# Shaping a minibinder for a Deinococcus transferase

How can a small protein fit a surface where charged side chains lie among aromatic rings, prolines and exposed backbone? Burying a polar group costs it contact with water, so a binder must balance close packing against the need for polar partners. The target here is a 4'-phosphopantetheinyl transferase N-terminal domain-containing protein from Deinococcus, possibly a single domain of it, and the binder has 68 residues.

Target sequence: MTSHPAQPGAADLDAALHDLRRHLRGWPVSSAICLSRQPSDLPDVPPPFPLPAHAPTHRHHDWHAGRRCAAHALHLLGHPDALLPLPRTPGGAPDWPAGTHGSLSHAGGLTVAAAARAPQRVGLDLEPLTGPAPDARRWRHVLTESAFKALWPLRPDPLDPTHFHAPPPPDPARTQGVADVHVLGWPGPLQVRWAHTHGFLLALTLLPAPPEAP

Starting binder: MKATILNEDYVRIDHEGKKFILARDPNSTLEFPAFYPLKLYDGDDPPLEDMEKAVKKVLPNAEVIDKD

The two are predicted to dock like this:
Amino acid sequence: MTSHPAQPGAADLDAALHDLRRHLRGWPVSSAICLSRQPSDLPDVPPPFPLPAHAPTHRHHDWHAGRRCAAHALHLLGHPDALLPLPRTPGGAPDWPAGTHGSLSHAGGLTVAAAARAPQRVGLDLEPLTGPAPDARRWRHVLTESAFKALWPLRPDPLDPTHFHAPPPPDPARTQGVADVHVLGWPGPLQVRWAHTHGFLLALTLLPAPPEAP
Amino acid sequence: MKATILNEDYVRIDHEGKKFILARDPNSTLEFPAFYPLKLYDGDDPPLEDMEKAVKKVLPNAEVIDKD
């Protein structure tokens, strides 16, 4: 058979989850990915407080799943309090434990988190696609957001996302790789790991400490 | 708190001498955009409600959401 009928959304999410988890296992980072809604194959970690009752259902699911994934990523990193609910900053980000850096992303019913010990930094982005491969705008957005989130702790001012330059999208048949994102005022490209599968594009930037000056 | 449009995909918030970057959700439209904060500092983003008020002064149809 050279064609397939349309897949149900739930079946596509399970396939996406398994493939994205496989990619994450191959990347040098402590991470977790799960369905935003229950049930999940990860141990549950309730959020520190409920969102307001009027928030949309998908926001409640992402909120709960975000804290679950963040806790699991910290657990894999070896953090002793990892399975306790992380607090929230006033701006909505997880209040990552001292000595760690983390990143979260939600898209299309999936939630992913990654964590690293300082001085390492991490930036994630996950977005649904409108076709079998990323279009140029979505490709640029996902790579830029991943890279920006990793770099900002080093240069939060005057860091500007319009100074990030992703390469063109790859051949549509390529489903994974590493892209060089160039940043105005930064001495070399940021290497952004990426994969797309089952209607999702995932990118990860992991920055080691800056190279020592000679 | 002041919002400045950088381009169709990004808005900058200037607050108390710090800059906060909001990105447009690619699933929202340009006519009714939804922006979410990119993490710039460990644990120090302003409340989403406050940022939304500032953004609406320059983009009345915009909302600020909790995506990440």

Every structure, and every gain, loss or lack of change in binding, is computed rather than measured. All mutations are in the binder, and each variant is built on and compared with the running best, initially the starting binder.

## p.Tyr41Lys

Binder Tyr41 sits in a loop and rests against target Trp152. What happens when lysine replaces it?

Result: The mutation is predicted to strengthen binding and enters the running best. Lys41 only grazes target Thr89 and Trp152, while binder Tyr36 gains packing against target His141. The lysine's own sparse contacts do not explain the gain.

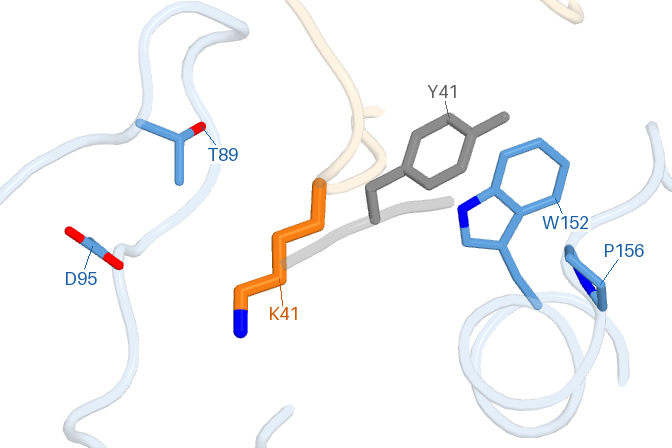
Close-up of p.Tyr41Lys, with the old side chain gray, the new one orange, and target residues, including Thr89 and Trp152, blue. Here and below, any dashes link polar atoms that lie close in one sampled model; some don't hold up in repeat predictions, and the text doesn't count them.

## p.His15Tyr, p.Asn27Thr and p.Asp68Arg

Binder His15, in strand 2, has no lasting target contact. In the binder's loops, Asn27 hydrogen-bonds to target Arg138, and Asp68 brushes target Arg59 and His106. How do tyrosine, threonine and arginine fare in their places?

Result: Predicted binding is much weaker, and the running best stands. No reliable bound arrangement emerges. Arginine near target Arg59 may be repelled, but no single mutation can be blamed.

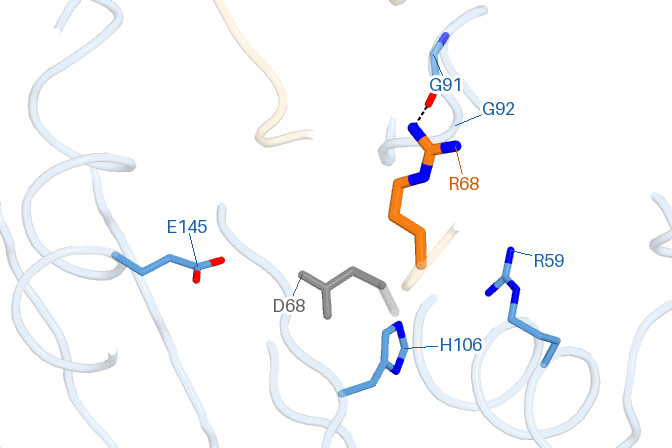
The p.Asp68Arg site with target Arg59, His106 and Glu145.

## p.Asp45Leu

Binder loop residue Asp45 makes only glancing contact with target Gly91. What does leucine do here?

Result: Predicted binding is stronger, and the mutation is carried forward. Leu45 settles against target Gly91, and binder Lys39 gains contact with target Ala93. Glycine offers no countercharge, so a nonpolar side chain probably covers it at less cost than a carboxylate.

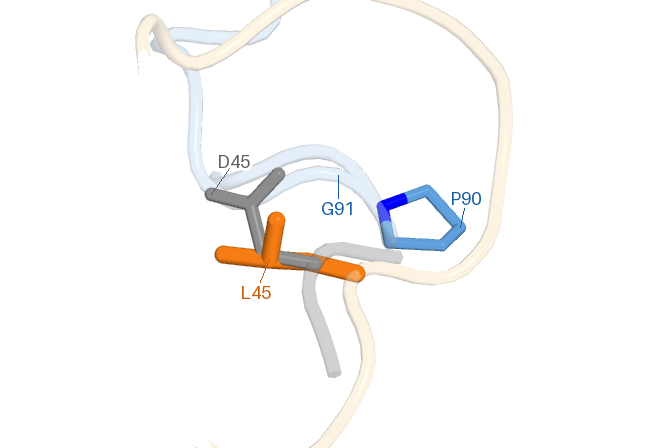
The p.Asp45Leu site beside target Pro90 and Gly91.

## p.Tyr10Thr

In binder strand 2, Tyr10 lies against target Pro161. What follows from a change to threonine?

Result: The change is predicted to weaken binding greatly and is dropped. Thr10 scarcely reaches the proline, and binder Lys19 loses contact with target Pro158. Aromatic faces stack well on proline rings, and threonine is probably too short to substitute.

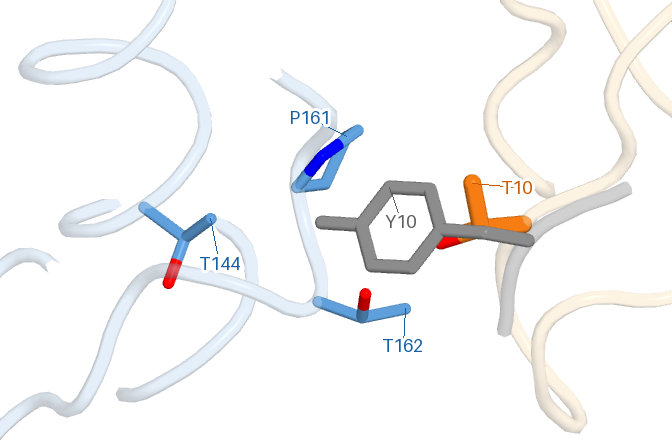
The p.Tyr10Thr site with target Thr144, Pro161 and Thr162.

## p.Asp9Leu, p.Asp44Glu and p.Lys67His

In the binder's loops, Asp9 forms salt bridges with target Arg137 and Arg140, Asp44 skims target Pro90, and Lys67 pairs with target Glu127. What if they become leucine, glutamate and histidine?

Result: Predicted binding is far weaker, so none is kept. The binder cannot be placed with confidence. Removing charges from both salt-bridging positions is a plausible cause, though the effects cannot be separated.

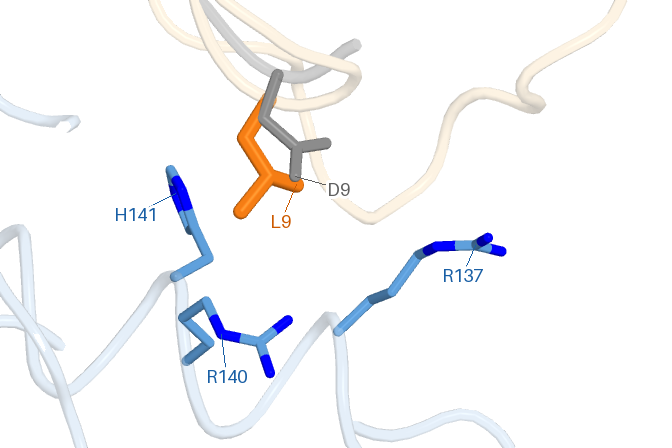
The p.Asp9Leu site with target Arg137, Arg140 and His141.

## p.Leu40Glu, p.Asp42Ala and p.Lys67Thr

Among binder loop residues, Leu40 leans on target Trp152, Asp42 lightly touches target Gly91 and Trp152, and Lys67 pairs with target Glu127. How do glutamate, alanine and threonine compare?

Result: Together they are predicted to weaken binding sharply and are set aside. Glu40 lies against target Lys149, the Ala42 backbone hydrogen-bonds to target Thr89, and Thr67 grazes target Arg59. Binder Tyr36 loses its packing on target His141. The new contacts probably cannot repay the lost salt bridge and nonpolar packing.

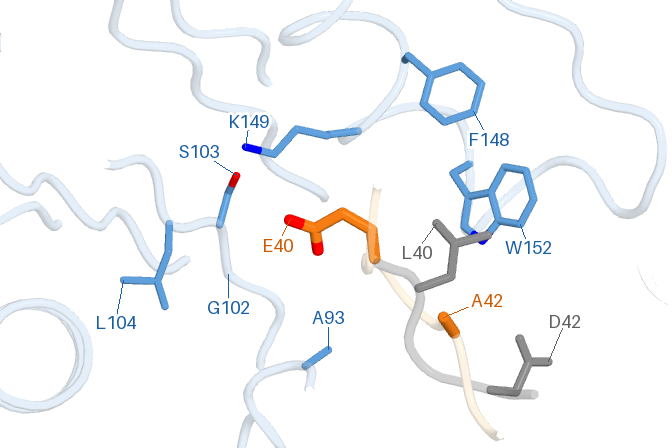
The p.Leu40Glu and p.Asp42Ala sites with target Phe148, Lys149 and Trp152.

## p.Leu6Val, p.Glu8Arg and p.Tyr10Asp

Binder Leu6, in strand 1, skims target Asp160, Pro161 and Thr162. The binder's loop residue Glu8 pairs with target Arg137, and its Tyr10 covers target Pro161. What do valine, arginine and aspartate bring?

Result: Predicted binding is much weaker, with no dependable placement of the binder, and the running best is unchanged. Repulsion from target Arg137 and loss of the aromatic ring may both contribute, the latter in keeping with p.Tyr10Thr.

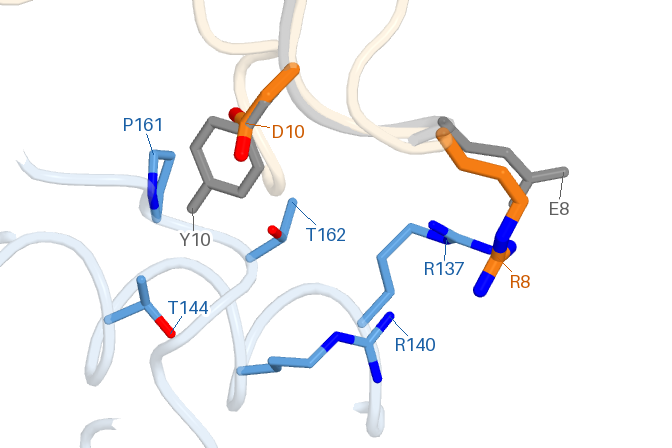
The p.Glu8Arg and p.Tyr10Asp mutations laid onto the earlier design's pose, with target Arg137, Arg140 and Pro161.

## p.Glu8Asp

Binder Glu8 forms a salt bridge with target Arg137. Does shortening it to aspartate matter?

Result: Predicted binding is essentially unchanged, and the running best keeps glutamate. Asp8 makes the same salt bridge, suggesting that the flexible arginine accommodates either length of acid.

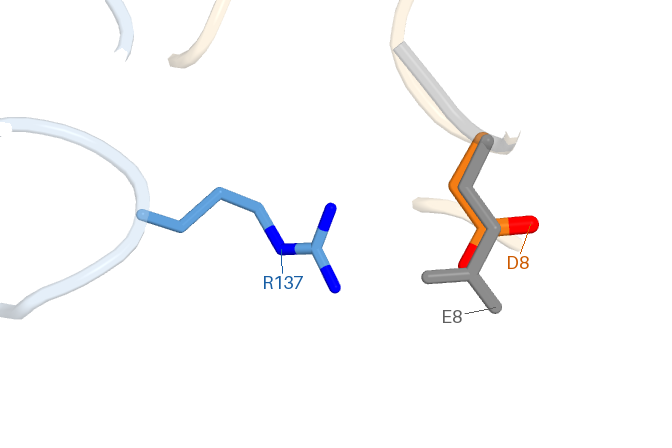
The p.Glu8Asp site with target Arg137.

## p.Lys41Leu

In the running best, binder Lys41 now rests on target Trp152 and hydrogen-bonds through its backbone to target Thr89. What is the effect of leucine?

Result: Leucine is predicted to weaken binding, so lysine stays. Leu41 contacts target Trp96 and His101 instead, and binder Lys19 loses target Pro158. Lysine outperforms both tyrosine and leucine, perhaps because its flexible chain can pack while its charged tip stays hydrated.

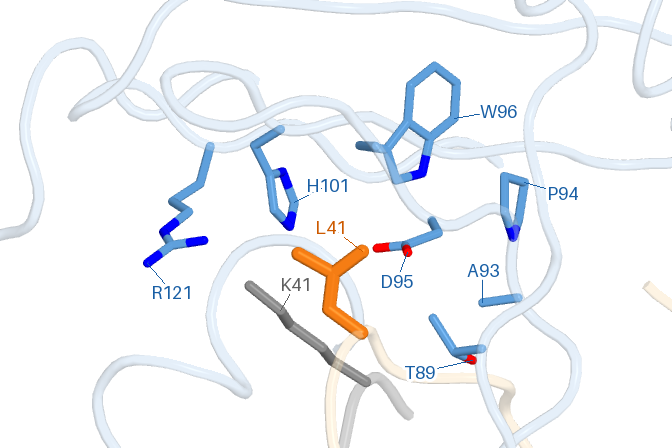
The p.Lys41Leu site with target Thr89, Trp96 and His101.

## p.Asp66Lys

Binder Asp66, in the terminal loop, forms a salt bridge with target Arg59. How does lysine fare there?

Result: Predicted binding is far weaker, and aspartate is retained. The modelled complex is too uncertain to yield contacts. The charge reversal probably turns attraction into repulsion near target Arg59 and Arg88.

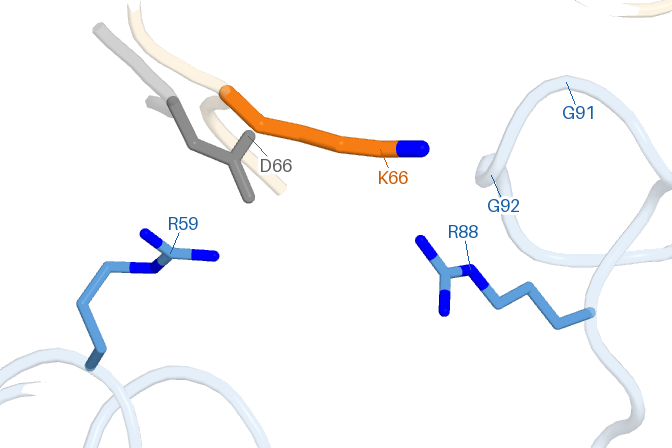
The p.Asp66Lys site with target Arg59 and Arg88.

## p.Leu30Asp, p.Lys39Tyr and p.Asp42Ala

In the binder's loops, Leu30 touches target Arg137, while Lys39 lies on target Gly92 and Ala93, near the like charges of target Arg59 and Arg88. Binder Asp42 grazes target Gly91 and Trp152. What happens with aspartate, tyrosine and alanine?

Result: The combination is predicted to strengthen binding greatly and becomes the running best. Asp30 forms a salt bridge with target Arg137, Tyr39 nestles among target Gly92, Ala93, Pro94, Lys149 and Trp152, and the Ala42 backbone hydrogen-bonds to target Asp157.

The binder shifts, so that its Tyr10, Ile21 and Leu38 gain contact with target Thr162, Pro158 and Pro161, respectively. Some contacts go, including that of binder Leu40 with target Trp152. Better charge matching and broader packing are likely reasons, but this variant cannot apportion the credit.

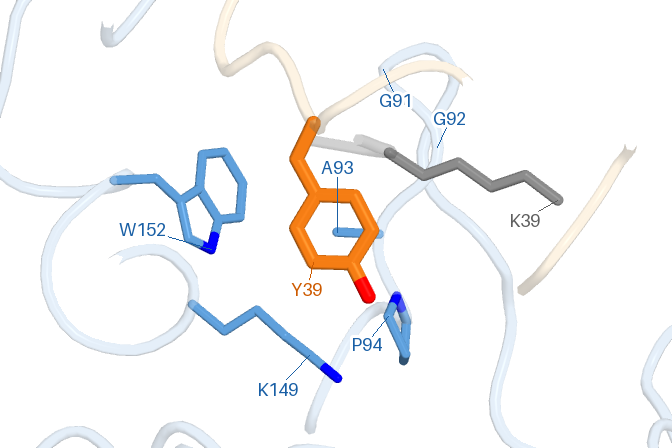
The p.Lys39Tyr site with target Gly92, Ala93, Pro94, Lys149 and Trp152.

## p.Tyr39His

Binder Tyr39 spans from the target's Gly92–Pro94 loop to its helical Lys149 and Trp152. How does histidine compare?

Result: Predicted binding is much weaker, and tyrosine stays. His39 retains only target Trp152. The recently gained contacts of binder Tyr10, Ile21 and Leu38 vanish, although others form, including a salt bridge from binder Asp9 to target Arg140. The smaller, more polar ring seems unable to bridge loop and helix.

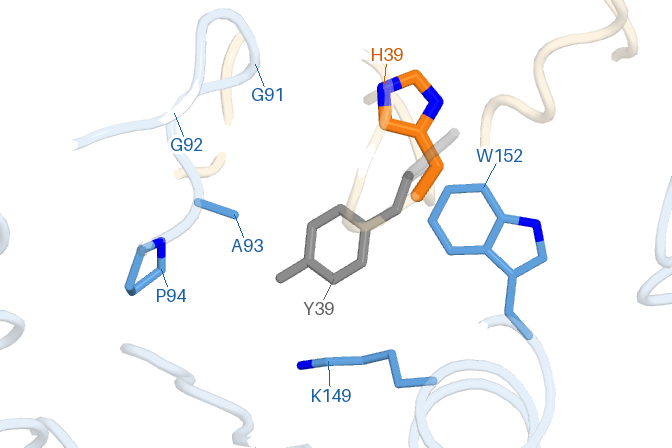
The p.Tyr39His site with target Pro94, Lys149 and Trp152.

## p.Asn27Tyr

Binder loop residue Asn27 hydrogen-bonds to target Glu127 and Arg138 and touches target Pro128. What does tyrosine do in its place?

Result: It is predicted to weaken binding substantially and is not kept. Tyr27 contacts target Pro5, Gly108 and Pro128, hydrogen-bonding to the glycine's backbone. The binder moves, trading contacts with target Thr162 and Pro158 for others. The bulky ring may fit only by displacing the rest of the interface.

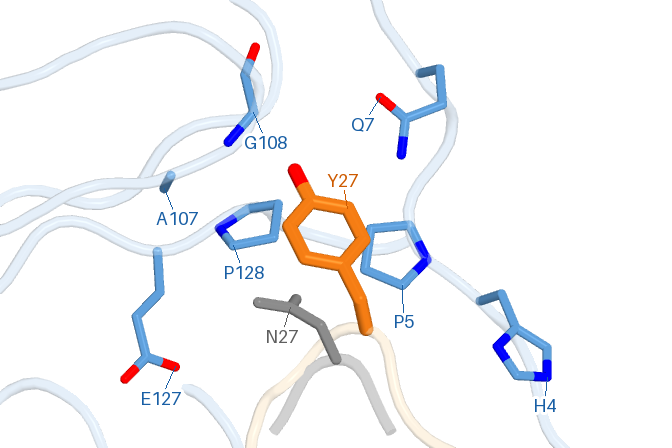
The p.Asn27Tyr site with target Pro5, Gly108, Glu127 and Pro128.

## p.Asn27Val, p.Lys41Asp and p.Leu45Arg

Binder Asn27 bonds to target Glu127 and Arg138. Binder Lys41 now lies along target Trp152 and Pro153, with hydrogen bonds to the backbone of target Pro153 and Arg155 and from its own backbone to target Asp157. Binder Leu45 covers target Gly91 and shares a backbone hydrogen bond with target Pro90. What if they become valine, aspartate and arginine?

Result: Predicted binding is far weaker, and the running best holds. Val27 touches target Pro128 and bonds through its backbone to target His4. Asp41 keeps only target Trp152, and Arg45, still on target Gly91, comes near target Arg88. Lost hydrogen bonds and charge repulsion may share the blame.

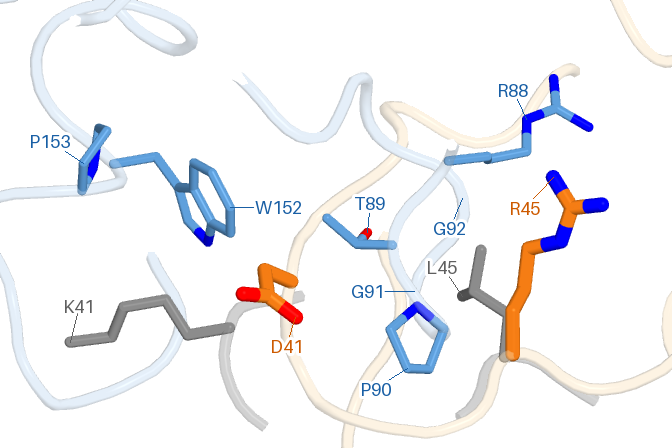
The p.Lys41Asp and p.Leu45Arg sites with target Arg88, Gly91, Trp152 and Pro153.

## p.Tyr39Ile

Binder Tyr39 contacts target Gly92, Ala93, Pro94, Lys149 and Trp152. What comes of substituting isoleucine?

Result: The mutation is predicted to weaken binding greatly and is discarded. Ile39 finds no lasting partner, and binder Tyr10, Ile21 and Asn27 each lose some packing. Taken with histidine, this suggests that the site needs tyrosine's reach and broad face, beyond simply a ring or a nonpolar group.

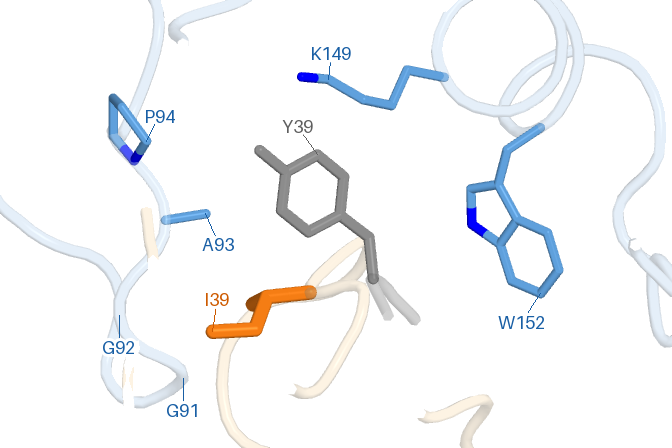
The p.Tyr39Ile site with target Ala93, Pro94, Lys149 and Trp152.

## p.Ile21Phe, p.Asn27Ser and p.Leu40Ser

Binder Ile21, in strand 3, lies on target Pro158, Asp160 and Pro161, and binder Asn27 bonds to target Glu127 and Arg138. Binder Leu40 touches target Asp157 and shares a backbone hydrogen bond with target Gly91. How do phenylalanine and two serines fare?

Result: Predicted binding is about the same, so the running best remains. Phe21 adds target Leu159 to its contacts, while Ser40 keeps the backbone bond and hydrogen-bonds to target Asp157. Ser27 only brushes the asparagine's former partners, and binder Asp9 gains a salt bridge with target Arg140. Gains may offset losses, or the asparagine's hydrogen bonds may be dispensable.

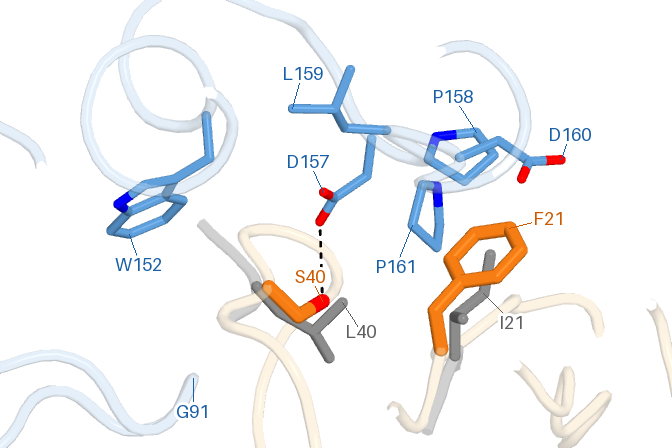
The p.Ile21Phe and p.Leu40Ser sites with target Gly91, Asp157, Pro158, Leu159 and Pro161.

## The overall best design

The best design carries p.Leu30Asp, p.Lys39Tyr, p.Tyr41Lys, p.Asp42Ala and p.Asp45Leu. Its predicted binding is much stronger than the starting binder's, and its interface is modelled with confidence.

Final binder: MKATILNEDYVRIDHEGKKFILARDPNSTDEFPAFYPLYLKAGDLPPLEDMEKAVKKVLPNAEVIDKD

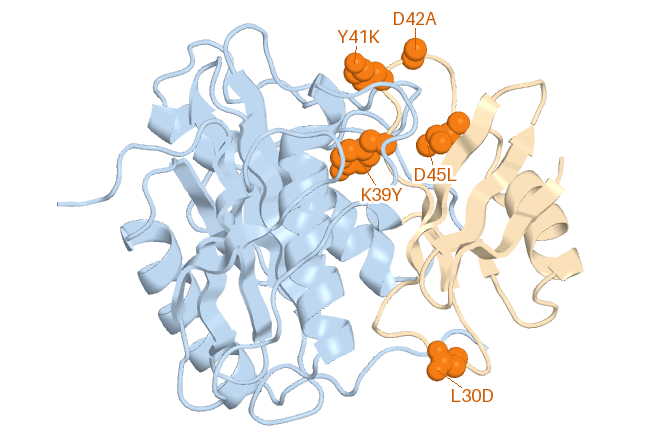
The whole final complex, with the target pale blue, the binder pale orange and side chains that differ from the start as orange spheres.

## What this target wants from a binder

The predictions favor tyrosines at binder positions 39 and 10, the first bridging the target's Gly92–Pro94 loop and Trp152, the second covering target Pro161. Single mutations also support lysine at binder position 41, beside target Trp152, and leucine at 45, over target Gly91.

Around these, the predictions favor complementary charges: an acid at binder position 66 facing target Arg59 and Arg88 and, on evidence from combined mutations, acids at 8, 9 and 30 near target Arg137, an acid at 68, and lysine at 67 for target Glu127. Either acid serves at binder position 8. Position 21 appears to accept a large nonpolar side chain, and 27 a small polar one. Binder Tyr36 and Leu38 pack against a target helix but are never varied, and the effect of binder Ala42 is never isolated.

The predictions argue against shrinking the tyrosine at binder position 10 or 39, putting leucine at 41, placing a bulky ring at 27, or bringing positive charge toward the target's arginines, most clearly at position 66.